Substitutions in a minibinder against the phosphohistidine phosphatase SixA

Target, SixA from a Gammaproteobacteria bacterium: MKLYVLRHGAAEPLALSDAARRLTPRGEAEVRAVALACAQRLAGLQRIVTSPYQRARQTAAELMRTLNFAGELLVEAALTPAGDAGQVATLIDALGGETLLVSHQPLVGELLCYLTDREDLASMDTANLAALDITACARGGARLLWLQRPPG

Starting binder: MTGEEFYELLEKIDKIQDEVFKIVEEKHGKSFEEIYKEYEESGEEDSEEAKDKFKYDYNKMYKKLLIKNGYGEEEAEKIINDGP

The predicted pose of the binder on its target:
């Protein structure tokens, strides 16, 4: 089973309310570029699950428009920055099917490290998209297939 | 939720935030980008105070405009802190 993990695009500085921070024009362009680069590899995607934070919702919207995505869309508080990697793994297991998560650091790094049982995967820049092959939604139950950075 | 519902909520919140920025930037006589850049470059106490005052004014105005657009007070606080 494939899982995709996307960190939101570049956003406004942390000087404002964190939940309200929005993507910059550069962040929007980066997400669009990553979506285009991955379009064929994402052709089987069944579901997008996004954090309720504005920058994550904007990232999901940009991805959906670029891919012309018409599958299931969920908004989950479990994907906010303070989320727990083990609880997210439980959510993914319950949902089934090919899912893309739109979330934040530190959670995306913690989730990658948890699922792969690797400490070297904690660093994800904005608009990075990781693909995992999941055999079990538990610690060490996945391996990294690829990591896509914004082209250009 | 449906894609249509998702886009509609996203656009509504985005437009409210644009109005908040417009009002608060007019009040401060500077864009937020200018205030934040000055803070990053200098780190001086005055520039930090300007940044913090803008953040305070922004959140206060955001709450007011959310309520004006039909959100209850508790719901507006949740949107500001946790997202819609």

All structures and outcomes below were computed by prediction, and none was confirmed by experiment.

1. The starting binder, as the initial baseline, received M to P at position 1 and L to K at position 9. Predicted affinity fell, and the variant was discarded. Binder M1 had made a backbone hydrogen bond with the strand residue L73 of the target, which proline only grazed, while K9 had no stable partner. The binder also shifted, and its F6 lost target T50 and V75.

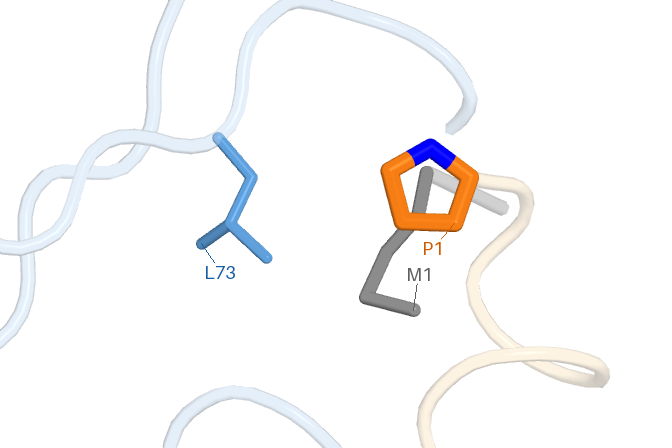
M to P at position 1 near target L73, with the old binder overlaid on the new pose (old side chain gray, new orange, target blue). Here and below, any dashes link polar atoms that lie close in one sampled model; the text goes by what most predictions agree on, which may be fewer bonds.

2. With I to G at position 13 and I to V at position 80, predicted affinity fell sharply, and the baseline stood. The backbone hydrogen bond from binder I80 to target S17 disappeared, as did hydrogen bonds from binder D14 and Q17 to target R22 and A20. Glycine may have loosened the first helix, which carries both D14 and Q17.

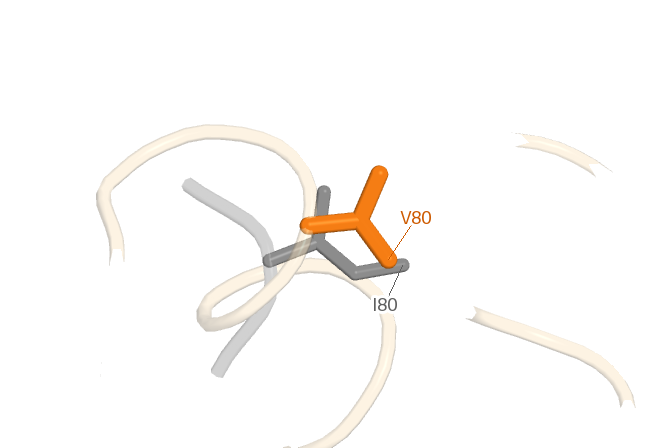
I to V at position 80, with the old binder overlaid on the new pose.

3. Y to F at position 7 and L to E at position 10 caused a large fall in predicted affinity and were dropped. Binder position 7 stopped touching target A61. Binder E10 formed a salt bridge with target R57 but lacked the leucine's contact with target Q58, suggesting that a new charge pair could not make up for lost packing.

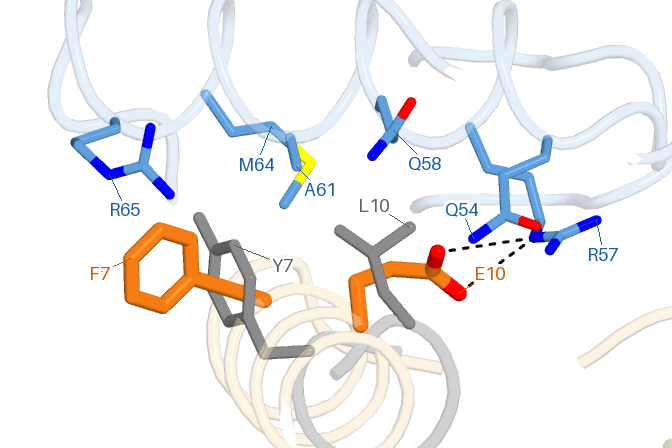
Y to F at position 7 and L to E at position 10, with target R57, Q58, A61 and R65.

4. Q to F at position 17 was paired with Y to K at position 62. Predicted affinity fell steeply, and neither was kept. The variant had no reliable placement on the target. Binder Q17 had lain against target R22 and donated a hydrogen bond to the backbone of target A20, which a phenylalanine side chain cannot do; binder Y62 had only brushed A20.

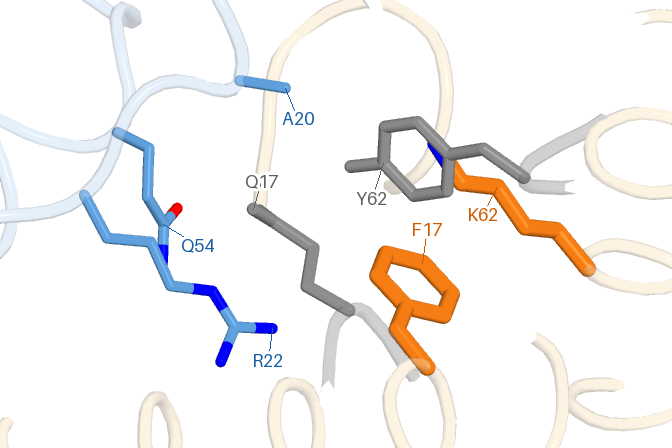
Q to F at position 17 and Y to K at position 62, with target A20, R22 and Q54.

5. After F to H at position 32 and N to P at position 81, predicted affinity fell far below the baseline, which was retained. No dependable pose emerged. Binder F32 had covered target A15 and L16, a nonpolar patch probably less suited to histidine. Binder N81 had made little contact, but proline could have disrupted the fourth helix.

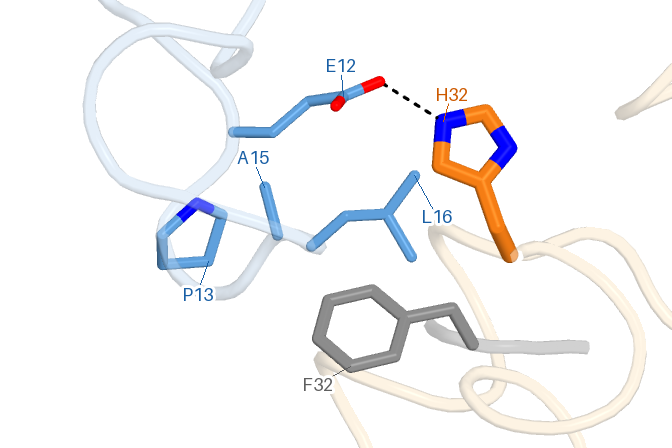
F to H at position 32, with target E12, P13, A15 and L16.

6. The variant with I to R at position 13 and Q to N at position 17 showed a large fall in predicted affinity and was set aside. Its pose was uncertain. Arginine may have been repelled by target R57, which binder I13 had grazed, and asparagine may have been too short to reach the backbone of target A20.

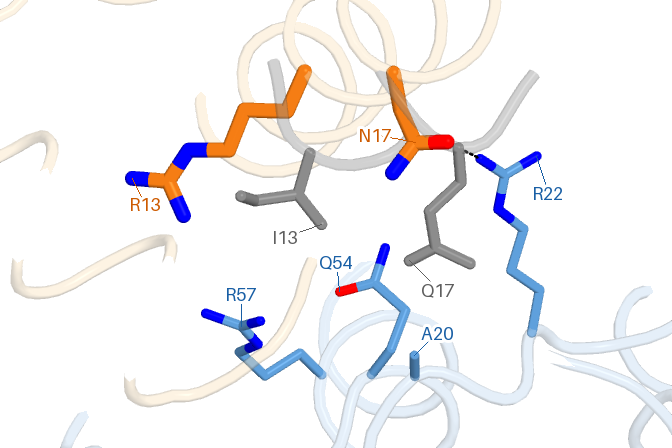
I to R at position 13 and Q to N at position 17, with target A20, R22, Q54 and R57.

7. F to Y at position 6 came with L to Y at position 10. Predicted affinity fell heavily, leaving the baseline in place. Binder F6 had nestled among target residues including A60, A61, M64 and L73, and binder L10 against target R57 and Q58. Larger, more polar side chains may have fitted poorly, although there was no trustworthy pose to show this.

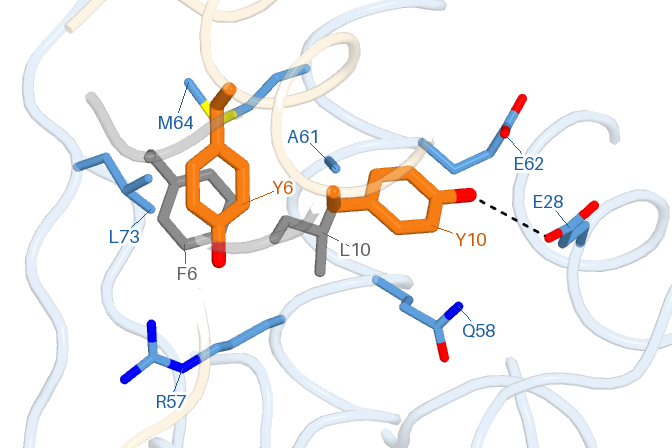
F to Y at position 6 and L to Y at position 10, with target R57, Q58, A61, M64 and L73.

8. On substitution of S to T at position 42 and S to A at position 47, predicted affinity fell sharply, and both were discarded. The binder could no longer be placed with confidence. Neither serine had steadily touched the target, so contacts did not explain the result.

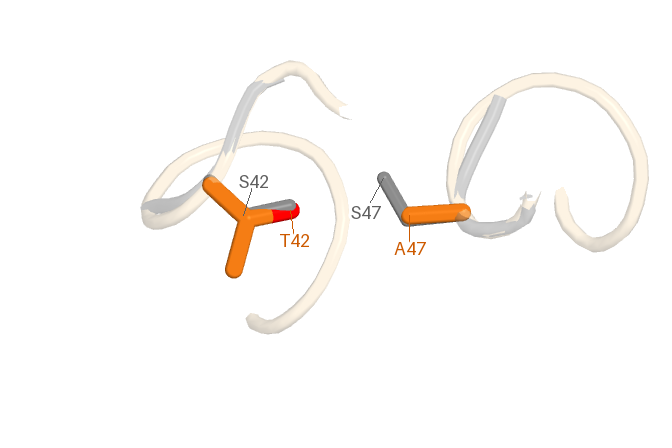
S to T at position 42 and S to A at position 47, overlaid on the baseline pose.

9. Y to R at position 7 and N to Q at position 59 brought a steep fall in predicted affinity and were not retained. The pose was unresolved. Binder Y7 had rested on target A61, M64 and R65, so arginine plausibly traded aromatic packing for repulsion by R65. Binder N59 had only skimmed target S17.

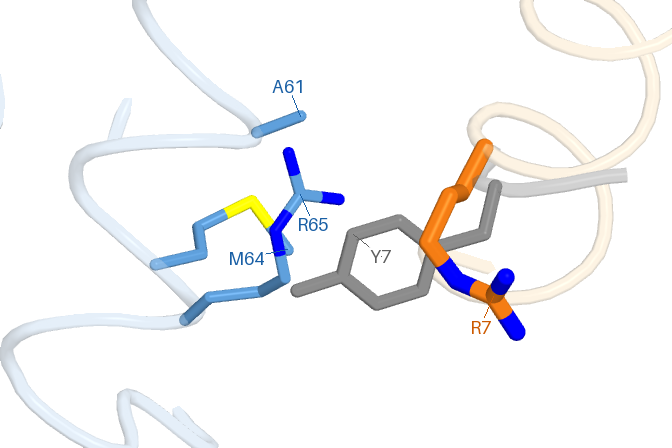
Y to R at position 7, overlaid on the baseline pose, with target A61, M64 and R65.

10. With D to W at position 14 and I to H at position 80, predicted affinity fell, and the baseline held. Binder W14 lay against target R22 and Q58 and kept the backbone hydrogen bond to R22, but the salt bridge was gone. Binder H80 lacked the bond to target S17. The pose shifted, and new contacts apparently did not offset the losses, which included the bond from binder M1 to target L73.

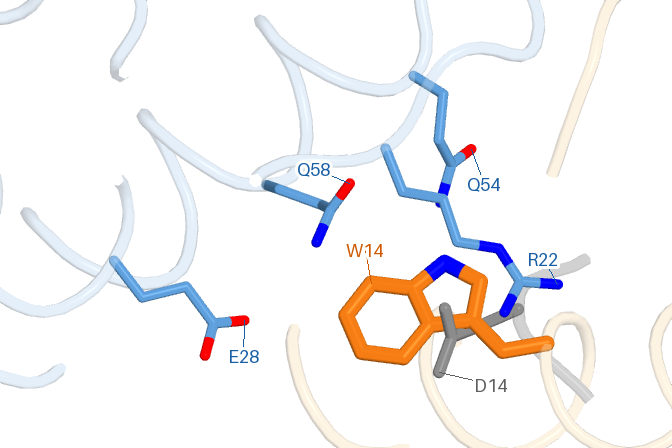
D to W at position 14, with target R22, E28, Q54 and Q58.

11. Y to D at position 62 was combined with G to A at position 83. Predicted affinity fell greatly, and the pair was dropped. No reliable pose was found. Binder Y62 had only light contact with target A20, and binder G83 with target A19 and P52, so the interface offered no clear explanation.

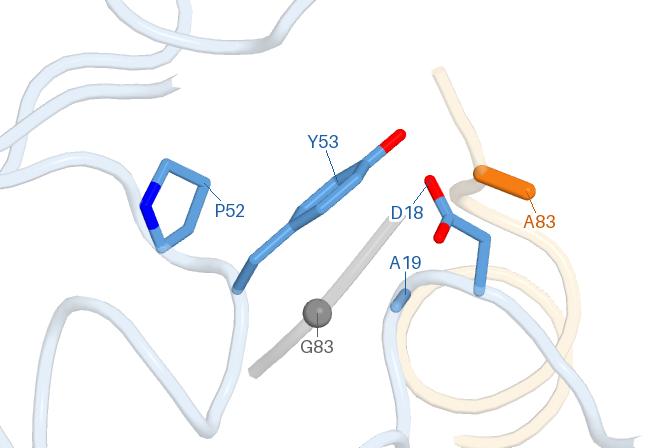
G to A at position 83, overlaid on the baseline pose, with target D18, A19, P52 and Y53.

12. After F to L at position 6 and D to V at position 14, predicted affinity rose, and this variant became the baseline. Binder L6 kept only target A61 of the phenylalanine's partners. Binder V14 exchanged the salt bridge with target R22 for packing and retained the backbone hydrogen bond. In the shifted pose, binder M1 lost its bond to target L73, but binder E4 gained a salt bridge with target R65, and binder Q17 a hydrogen bond to R22. This repositioning may have produced the gain, despite bringing binder E11 near the like-charged target E28. Neither substitution was tested alone.

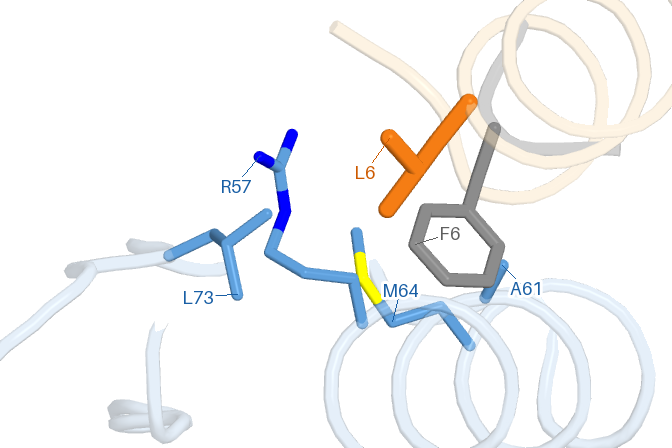
F to L at position 6, with target R57, A61, M64 and L73 and the old binder overlaid on the new pose.

13. D to N at position 52 and D to E at position 82 left predicted affinity essentially unchanged and were not adopted. Binder position 52 had no stable target contact before or after, and position 82 merely grazed target P52 with either acid.

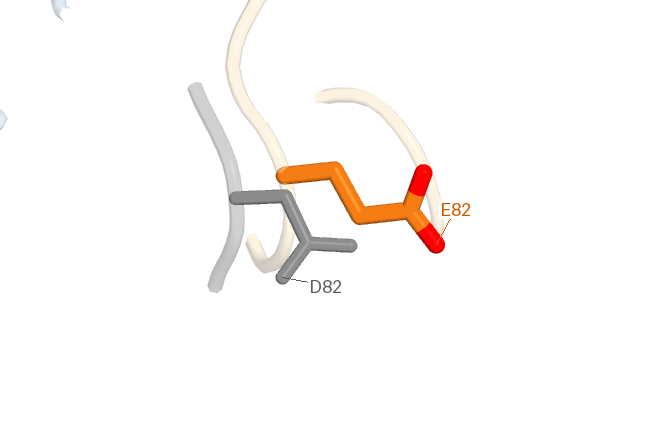
D to E at position 82.

14. D to E at position 18 was paired with D to A at position 82. Predicted affinity fell sharply, so the baseline stayed. Binder E18 kept the salt bridge with target R22 and added packing against it, but binder Q17 lost its hydrogen bond to that arginine. The longer acid may have disturbed this arrangement, although binder A82, in light contact with target P52 and R57, could also have contributed.

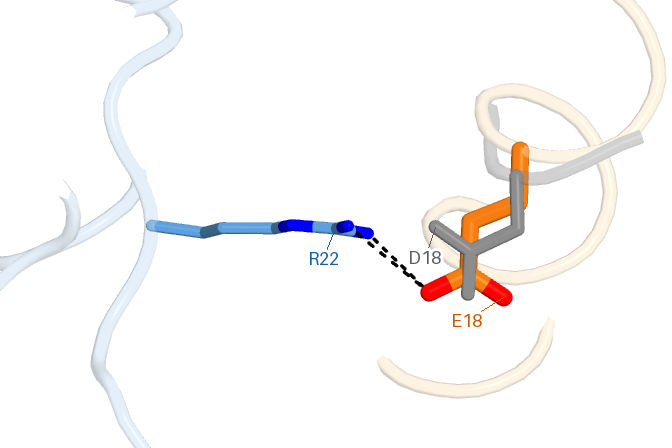
D to E at position 18, with target R22.

15. With K to N at position 37 and Y to K at position 56, predicted affinity held about level, and the baseline was kept. Neither binder position engaged the target steadily in either form.

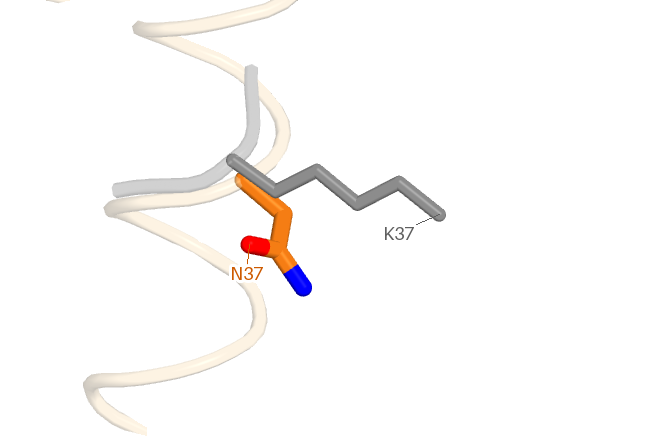
K to N at position 37.

16. L to Y at position 6 and Y to Q at position 7 produced a large fall in predicted affinity and were discarded. Binder Y6 added contacts with target R57 and L73, and binder Q7 hydrogen bonded to target E62. However, the salt bridge from binder E4 to target R65 was lost, along with the aromatic ring against R65. These may have mattered more than the added contacts.

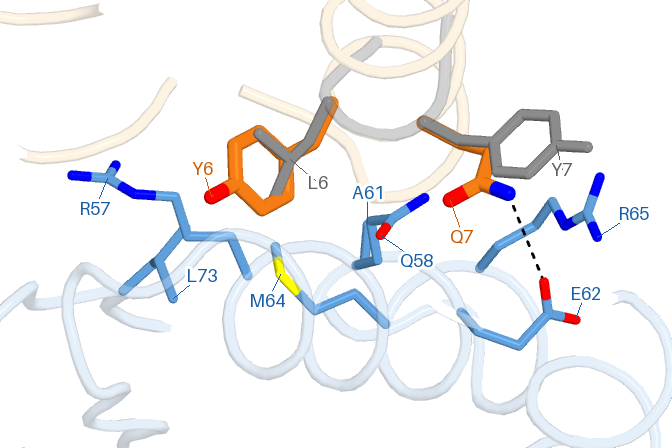
L to Y at position 6 and Y to Q at position 7, with target R57, A61, E62, R65 and L73.

17. E to K at position 11 came with F to Y at position 21. Predicted affinity rose, and both joined the baseline. Binder K11 hardly touched target E28, but it removed a like-charge pairing, which probably helped. Binder Y21 only brushed target A15, L16 and R22, whereas phenylalanine had packed against L16, and binder E4 gained packing on target R65. The two substitutions' contributions could not be separated.

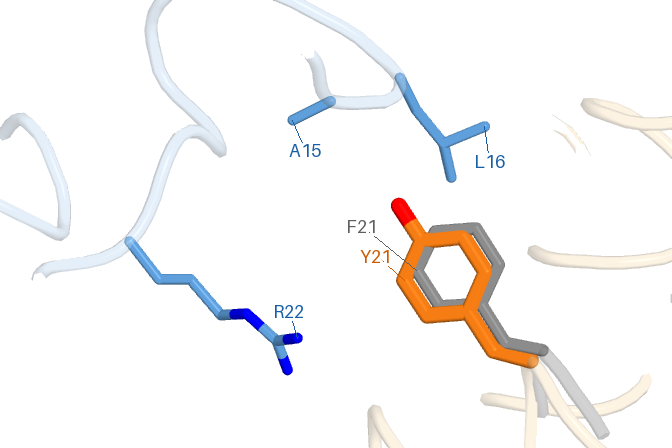
F to Y at position 21, with target A15, L16 and R22.

18. Following Y to F at position 21 and E to I at position 33, predicted affinity fell, and the baseline remained. Binder F21 had no stable contact, binder I33 lay against target L14 as the glutamate had, and binder K55 lost its hydrogen bond to the backbone of target L16. This was consistent with a benefit from tyrosine but did not isolate one.

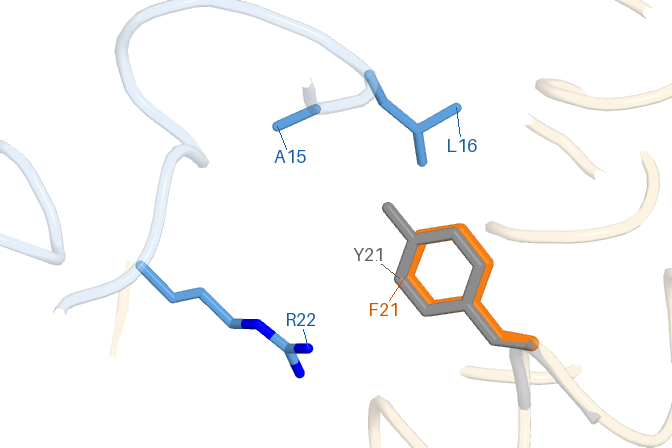
Y to F at position 21, with target A15, L16 and R22.

The best design was variant 17, carrying F to L at position 6, E to K at position 11, D to V at position 14 and F to Y at position 21. Its interface was confidently modelled, and its predicted affinity was far above that of the start.

Final binder: MTGEELYELLKKIVKIQDEVYKIVEEKHGKSFEEIYKEYEESGEEDSEEAKDKFKYDYNKMYKKLLIKNGYGEEEAEKIINDGP

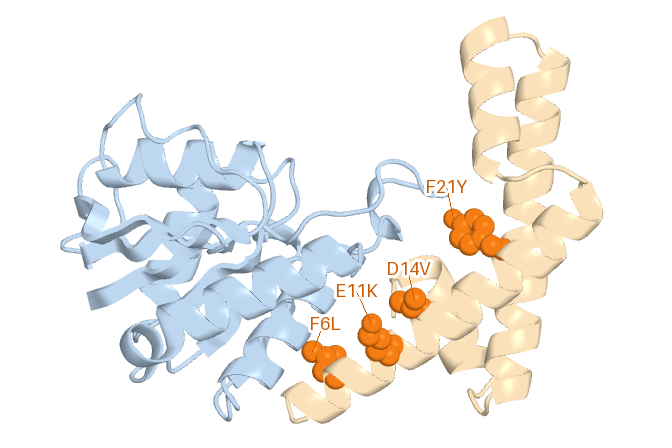
The final complex, with the target pale blue, the binder pale orange and side chains differing from the start as orange spheres.

The predictions favored a binder whose first helix met target R57, Q58, A61 and R65 with leucines at positions 6 and 10, tyrosine at 7 and glutamate at 4. Around target R22, they favored compact, nonpolar V14, hydrogen-bonding Q17 and the short acid D18 on the binder. The target's nonpolar L14 to L16 loop was covered by binder aromatics F32, Y36, F54 and Y58, supported by E33 and K55, with Y21 nearby.

Because substitutions came in pairs, the features to avoid were inferred: tyrosine at binder position 6, replacement of binder Y7, L10, Q17 or F32, a longer acid at position 18, an acid facing target E28, and glycine or proline within helices. Additional contacts did not by themselves ensure higher predicted affinity.